Biochemist: How does a nanobody grip a patch of helix, loop and strand where charged side chains, nonpolar ones and exposed backbone lie side by side? Our target is 60S ribosomal protein L22 from a Candidatus Lokiarchaeota archaeon.

The target sequence is: MSETKTITINIKASGTTSKWKDEYTNDLMRSISEMLPHVDVNRKGNELELTAPANFSNRTIKLRIKKFLHQKGLKDKFRPVSYRADDKIGYMVIEKKIIELSYY

The starting nanobody is: QVQLQESGGGLVQAGGSLRLSCAASGNTSLVLNRGWYRQAPGKEREFVAAISFGGVTDYADSVKGRFTISRDNAKNTVYLQMNSLKPEDTAVYYCASASGSYWGQGTQVTVSS

Structure prediction before any mutation:
Amino acid sequence: MSETKTITINIKASGTTSKWKDEYTNDLMRSISEMLPHVDVNRKGNELELTAPANFSNRTIKLRIKKFLHQKGLKDKFRPVSYRADDKIGYMVIEKKIIELSYY
Amino acid sequence: QVQLQESGGGLVQAGGSLRLSCAASGNTSLVLNRGWYRQAPGKEREFVAAISFGGVTDYADSVKGRFTISRDNAKNTVYLQMNSLKPEDTAVYYCASASGSYWGQGTQVTVSS
């Protein structure tokens, strides 16, 4: 396999007011590694750096993050959004604000 | 730093079988997802099979139905069962991480008619 790309998952939720535990980042890394035979995952602090084939659909990673959050009981607290910073592209996991998300 | 070591190559007659092993040592978290690639003389290296840490597999069309990739996570080892071997399967077989960041030395498989 000669062509690859990098997909970044930035755990923004690990910021100052976040309920994100450090172990969730390692659990997410494991979850991605368990299901995607062509993807390698390396943790760098608050980021996961994924190396995948150039033709790999980045949306697959978004769906894996959503499934992980659901399985951990975290989907009402966190969500993935598109992320671009410098030359990094991928997803950022951010905290949902109850006031912003509750209308009723 | 992680090491990948292939074994099990050799000479076999067409129609025969071989089983390759890829053992990982060192920082094995860098090579959770692994695959097999092969390179015949004068040819480009080509994908053969891949397996995720959870056991999800993928195969090149040319080997589907004949080759089976599997893993034993307790031994940090990935296997390639090669059945119904053909002369065109002759190549050096390499174990690698899924992204191609880490490679073994390769093991020769030669299939005679």

Structural biologist: Polar groups that give up water need new partners, and nonpolar surfaces need a close fit. Every structure and outcome we discuss is a computed prediction, plausible but unverified by measurement. Each candidate is made from the best design so far, the incumbent, and compared with it.

Biochemist: True or false: Asp58Glu, in CDR2, would cost the binder some predicted binding.

Structural biologist: True, a great deal. Asp58 rests against target His38 and hydrogen-bonds to it, whereas the glutamate candidate has no reliable placement on the target. The charge is the same, so the extra methylene probably spoils the fit.

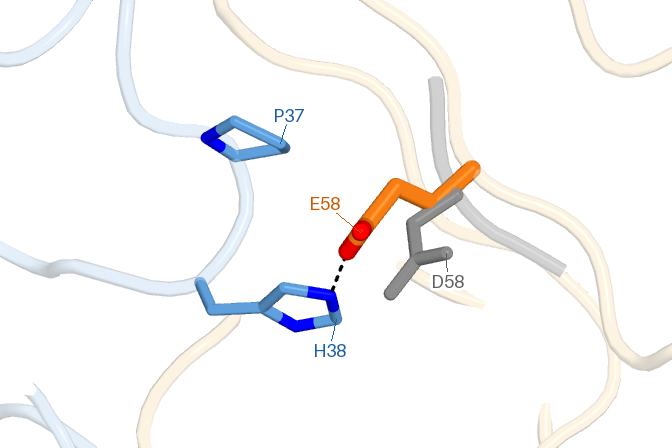
Asp58Glu beside target Pro37 and His38, with the old side chain gray, the new one orange and target residues blue. Dashes in these pictures mark polar contacts in a single prediction; the text goes by what most predictions agree on, which may be fewer bonds.

Biochemist: Is it correct to say that Gly54Ser, also in CDR2, outperforms the incumbent?

Structural biologist: No, it is predicted to underperform badly. Gly54 makes a backbone-to-backbone hydrogen bond with target Glu34, and with serine no convincing complex emerges. Glycine permits close approaches and unusual backbone angles, either of which may matter here.

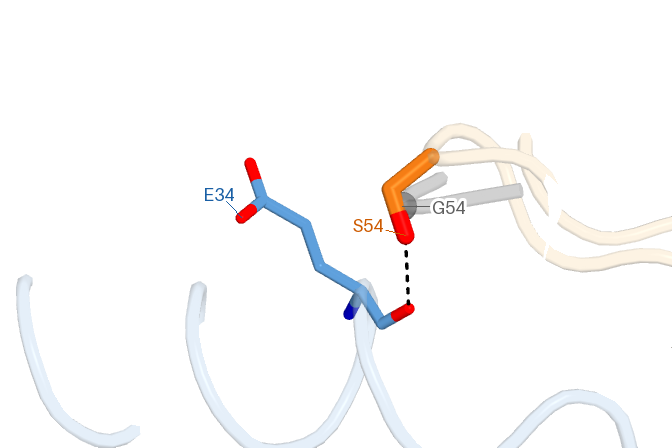
Gly54Ser beside target Glu34.

Biochemist: Assess whether Ser99Gln, in CDR3, damages modelled binding.

Structural biologist: It doesn't; predicted binding improves. Serine bonds to target Asp40 through both side chain and backbone. Glutamine keeps the backbone bond and a contact with target Thr51, while its longer side chain bonds to the backbone of target His38 and touches target Ala52. That reach seems to suit the site, and this candidate becomes the incumbent.

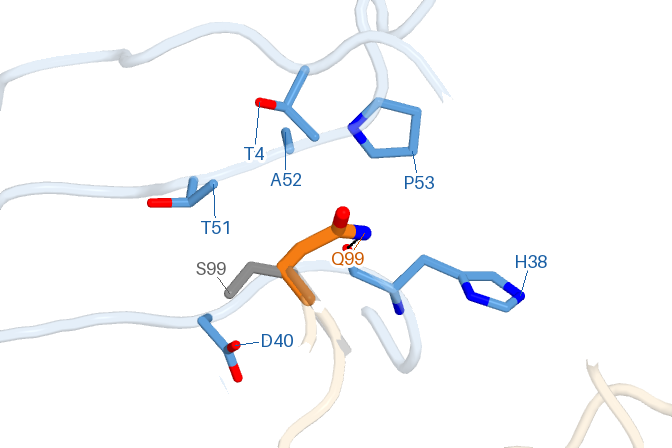
Ser99Gln among target His38, Asp40, Thr51 and Ala52.

Biochemist: With Gly54Tyr, would the binder be expected to hold on more firmly?

Structural biologist: No, far less firmly in the prediction. The candidate cannot be placed with confidence, so its contacts are unknown. An aromatic ring is presumably hard to accommodate where glycine brings the backbone up to target Glu34.

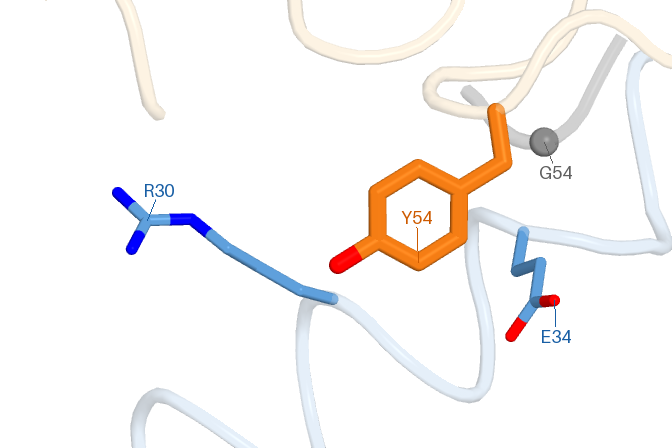
Gly54Tyr with target Arg30 and Glu34.

Biochemist: Is Asn33Thr, in CDR1, an improvement or a regression?

Structural biologist: Neither; it is predicted to perform on par. Binder Asn33 bonds to the target backbone at Ser33, Leu36 and Val39. Threonine retains only the Val39 bond but adds one to target Asp40, and some new packing appears elsewhere. The gains may offset the losses, and the incumbent keeps asparagine.

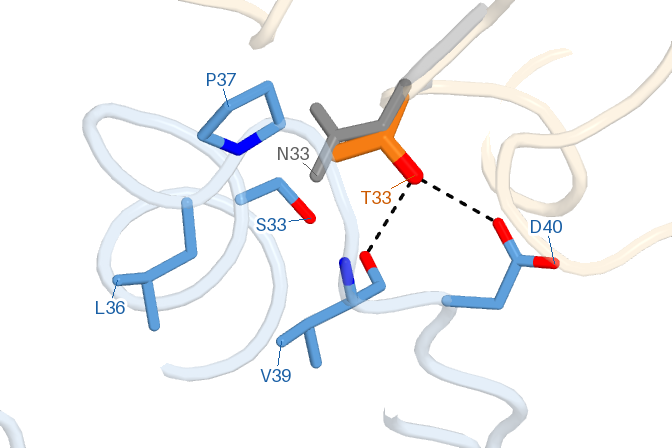
Asn33Thr among target Ser33, Leu36, Val39 and Asp40.

Biochemist: Is Gln99Asn an upgrade?

Structural biologist: No, a large predicted downgrade, with no dependable bound structure. Asparagine offers the same amide on a shorter stem, which may leave it unable to reach the backbone of target His38. Length alone cannot be the explanation, though, because the still shorter serine finds its own partner in target Asp40.

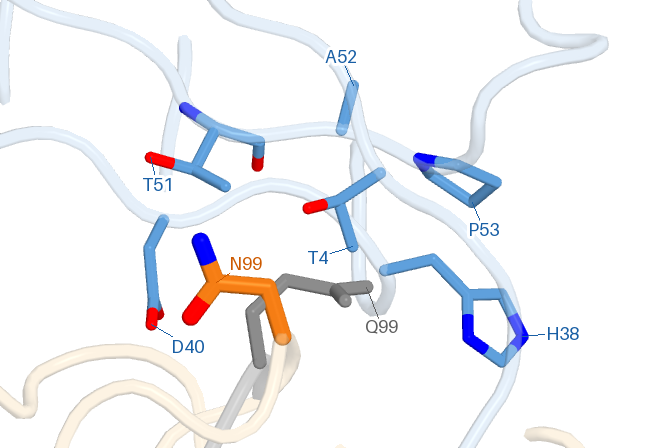
Gln99Asn among target His38, Asp40, Thr51 and Ala52.

Biochemist: True or false: Leu32Glu, in CDR1, would cost some predicted binding.

Structural biologist: True, and the computed loss is large. In the incumbent, Leu32 lies against target Arg30 and Ser33. Glutamate forms a salt bridge with that arginine but loses the serine contact. A carboxylate is costly to strip of water, and the ion pair apparently fails to replace leucine's packing.

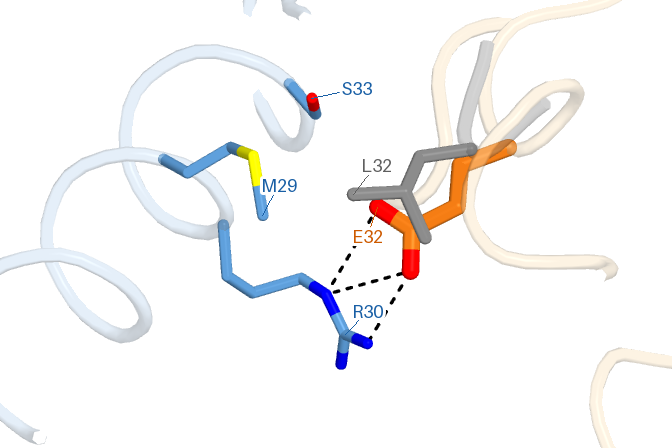
Leu32Glu beside target Met29, Arg30 and Ser33.

Biochemist: Is it correct that Ile51Phe, in CDR2, outperforms the incumbent?

Structural biologist: No, it falls far behind in the prediction. Both side chains merely graze target Pro37, so their direct contacts explain little. Neighbouring binder Ser52 does lose its contact with target Met35, suggesting that the larger ring disturbs how the loop sits.

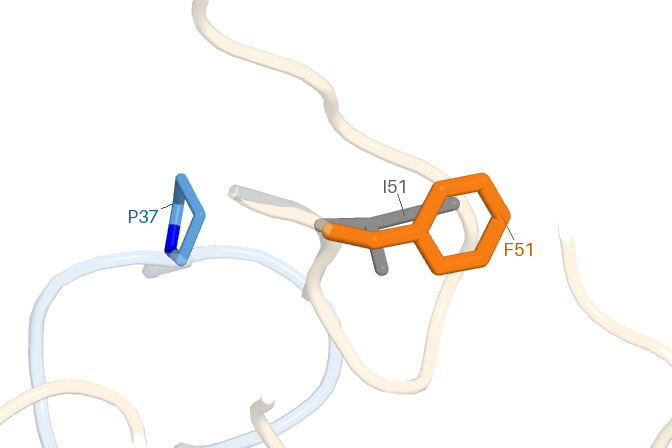
Ile51Phe near target Pro37.

Biochemist: Assess whether Gly54His damages modelled binding.

Structural biologist: It does; predicted binding suffers severely. In place of glycine's backbone pairing with target Glu34, there is no trustworthy arrangement to inspect. Histidine can donate and accept hydrogen bonds, but that probably cannot compensate for lost room or backbone freedom.

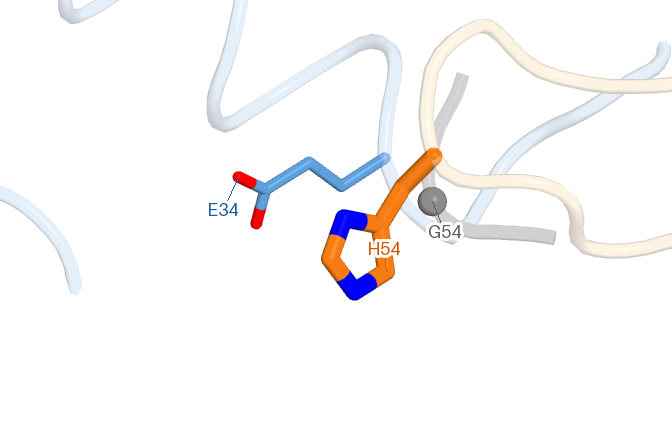
Gly54His beside target Glu34.

Biochemist: With Gly54Arg and Val56Tyr together in CDR2, would the modelled grip be firmer?

Structural biologist: No, it is predicted to be much weaker. The incumbent's Val56 sits on the nonpolar target residues Met35 and Pro37, close to Gly54's backbone bond. With both positions enlarged, the binder has no well-defined placement. Crowding is plausible, but this candidate cannot tell us each change's share.

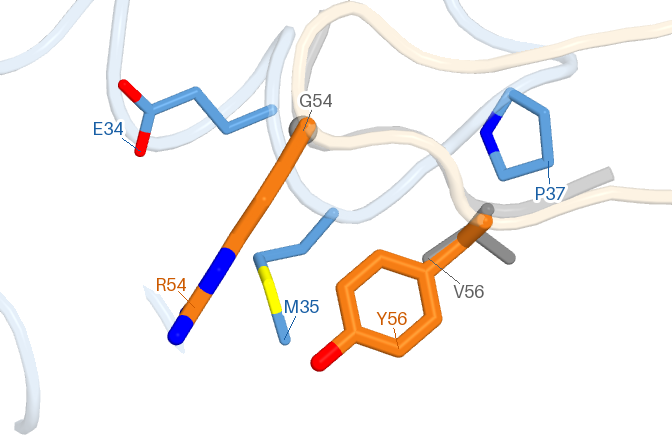
Gly54Arg and Val56Tyr with target Glu34, Met35 and Pro37.

Biochemist: Is Leu32Pro an improvement or a regression?

Structural biologist: A large predicted regression. Proline still touches target Ser33 but gives up target Arg30. Binder Phe53 also stops packing against target Ser33, and binder Ser97 loses its bond to target Asp40, although new contacts with target Pro37 and Pro53 appear. Proline may be too short and restrictive to stand in for leucine.

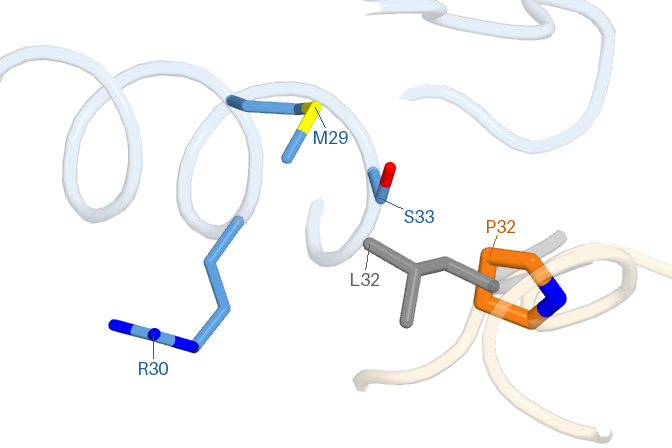
Leu32Pro beside target Met29, Arg30 and Ser33.

Biochemist: Is Ala98Ile, in CDR3, an upgrade?

Structural biologist: No, a predicted downgrade. Alanine touches target His38 and bonds through its backbone to target Asp40. Isoleucine keeps that bond and spreads across the target from Pro37 to Asp40, but binder Ser97 loses its own bond to Asp40. The branched side chain may gain packing at its neighbour's expense.

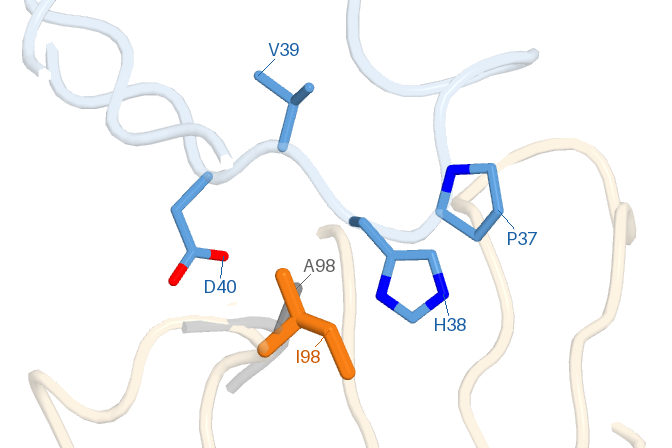
Ala98Ile against target Pro37, His38, Val39 and Asp40.

Biochemist: True or false: Gly54Arg alone would cost some predicted binding.

Structural biologist: True, the modelled loss is large. Arginine lies against target Glu34 and Met35, but the backbone bond to Glu34 disappears, as does binder Phe53's packing against target Ser33. So this change is harmful even without Val56Tyr. Since serine, tyrosine and histidine also fare badly, I infer that this position depends on glycine's geometry.

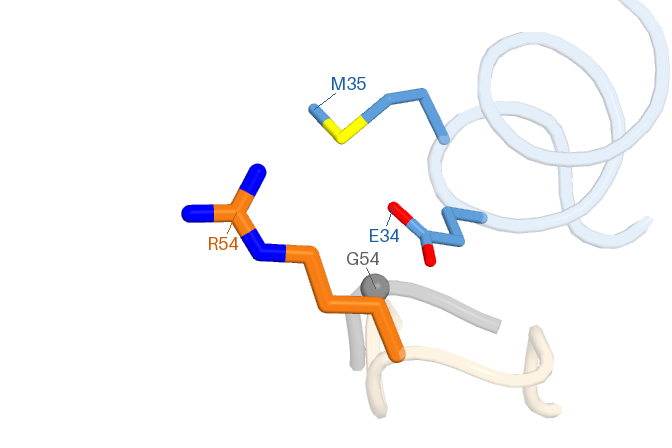
Gly54Arg beside target Glu34 and Met35.

Biochemist: Is it correct to say that Ala98Pro outperforms the incumbent?

Structural biologist: Yes, it is predicted to bind better, and it becomes the incumbent, with Gln99 carried along. Proline keeps alanine's contact with target His38 and adds target Pro37. Binder Ala50 now meets Pro37 too, and binder Gln99 gains packing against target Asp40 and Pro53. Having no backbone NH, proline gives up the bond to Asp40, and binder Asn33 loses its bond to target Ser33. A snugger, stiffer loop may outweigh those losses.

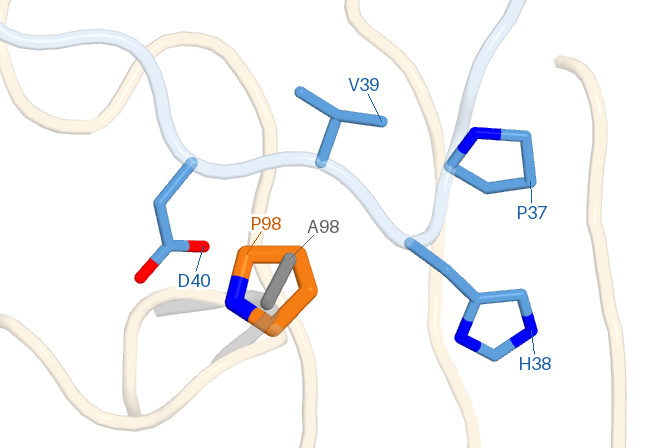
Ala98Pro against target Pro37, His38, Val39 and Asp40.

Biochemist: Assess whether Ser97Thr with Pro98Phe, both in CDR3, damages modelled binding.

Structural biologist: It does; predicted binding suffers greatly, and no credible complex is found. In the incumbent, Ser97 bonds to target Asp40 while Pro98 fits against target Pro37 and His38. Threonine adds a methyl beside the hydroxyl, and phenylalanine exchanges a compact ring for a bulky one. Either change, or both, could be responsible.

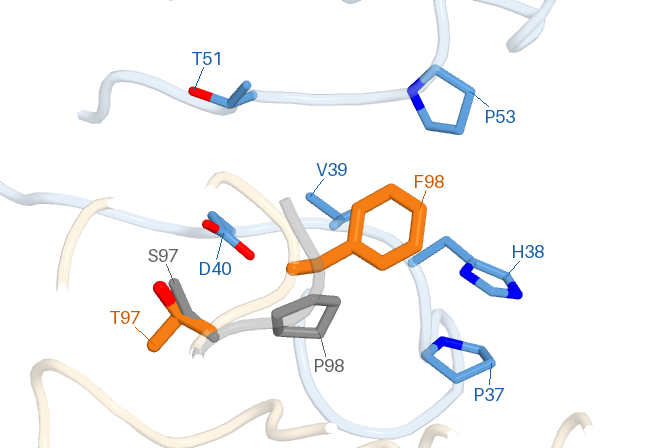
Ser97Thr and Pro98Phe laid onto the earlier design's pose, near target Pro37, His38, Val39 and Asp40.

Biochemist: With Ser29Asp, in CDR1, would the binder be expected to hold on more firmly?

Structural biologist: No, about as firmly as before, by the prediction. Serine only brushes target Met29 and Val41, while aspartate forms a salt bridge with target Arg30. At the edge of an interface, water competes for both charges, which may explain why the pair earns so little. The incumbent stays.

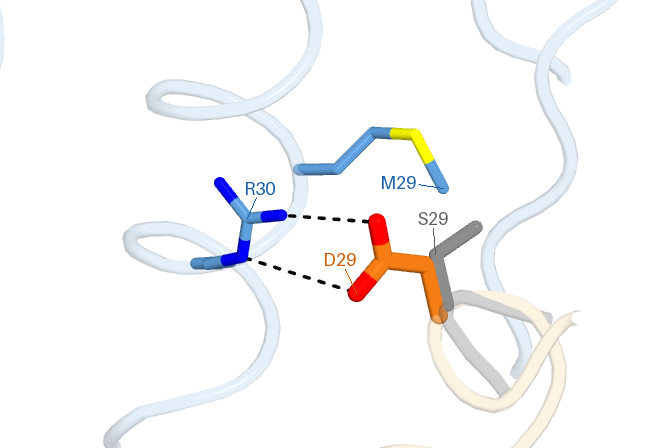
Ser29Asp near target Met29 and Arg30.

Biochemist: Are Leu30Ser in CDR1 and Phe53Leu in CDR2, taken together, an improvement or a regression?

Structural biologist: A predicted improvement, and both are carried forward. Binder Leu30 rests on target Asn42, which the smaller serine hardly reaches, and binder Tyr102 now touches Asn42 and hydrogen-bonds to it. Binder Leu53 preserves phenylalanine's packing against target Arg30 and Ser33, along with the backbone bond to Ser33. Serine may make room for the tyrosine, but neither change is tested alone, so the credit belongs to the pair.

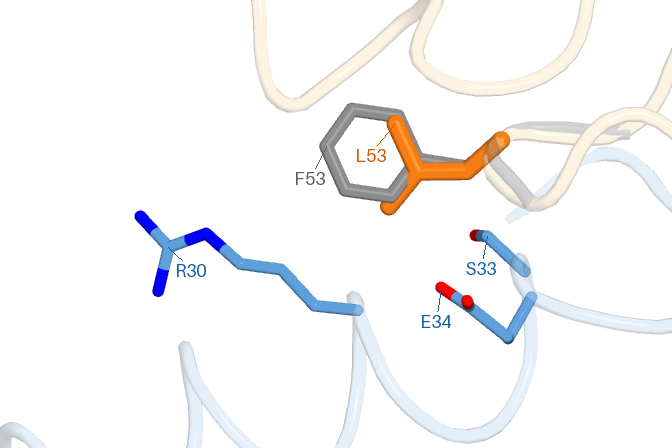
Phe53Leu beside target Arg30, Ser33 and Glu34.

Biochemist: Which design comes out best overall?

Structural biologist: The one carrying Leu30Ser, Phe53Leu, Ala98Pro and Ser99Gln. It is predicted to bind far better than the starting nanobody, and its interface is modelled with confidence.

Its sequence is: QVQLQESGGGLVQAGGSLRLSCAASGNTSSVLNRGWYRQAPGKEREFVAAISLGGVTDYADSVKGRFTISRDNAKNTVYLQMNSLKPEDTAVYYCASPQGSYWGQGTQVTVSS

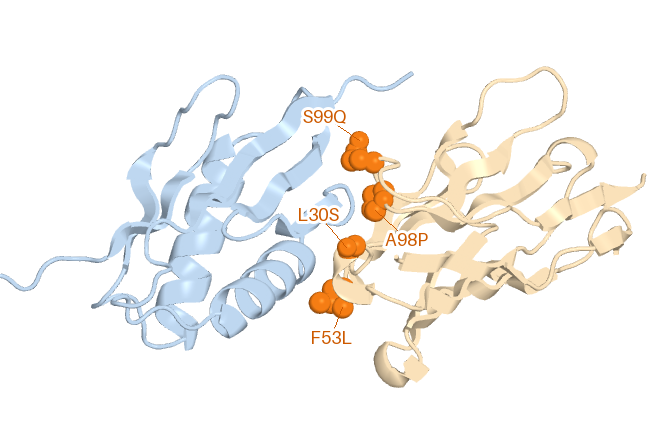
The whole final complex, with the target pale blue, the binder pale orange and the side chains that differ from the start as orange spheres.

Biochemist: So what does this target want from a binder?

Structural biologist: The predictions favor close backbone pairing supported by compact packing. Along the target helix, that means binder Leu32 and a nonpolar residue at binder position 53 against target Arg30 and Ser33, with binder Ser52 and Gly54 bonding to the backbone of target Glu34.

Over the target loop, they favor a small hydrogen-bonding side chain, asparagine or threonine, at binder position 33. Binder Val56 covers target Met35 and Pro37, while binder Phe47 and the short acid Asp58 meet target His38.

In CDR3, the preferred arrangement has Ser97 bonding to target Asp40, a compact proline at 98, and a glutamine at 99 long enough to reach the target backbone. Binder Gly100 and Ser101 also bond to Asp40, and binder Tyr102 engages target Asn42.

On the binder, the predictions argue against replacing Gly54, lengthening Asp58, shortening Gln99 to asparagine, putting glutamate or proline at 32, or placing bulky side chains at 51 or 98. They also give no reason to pursue salt bridges to target Arg30, least of all at the cost of existing packing.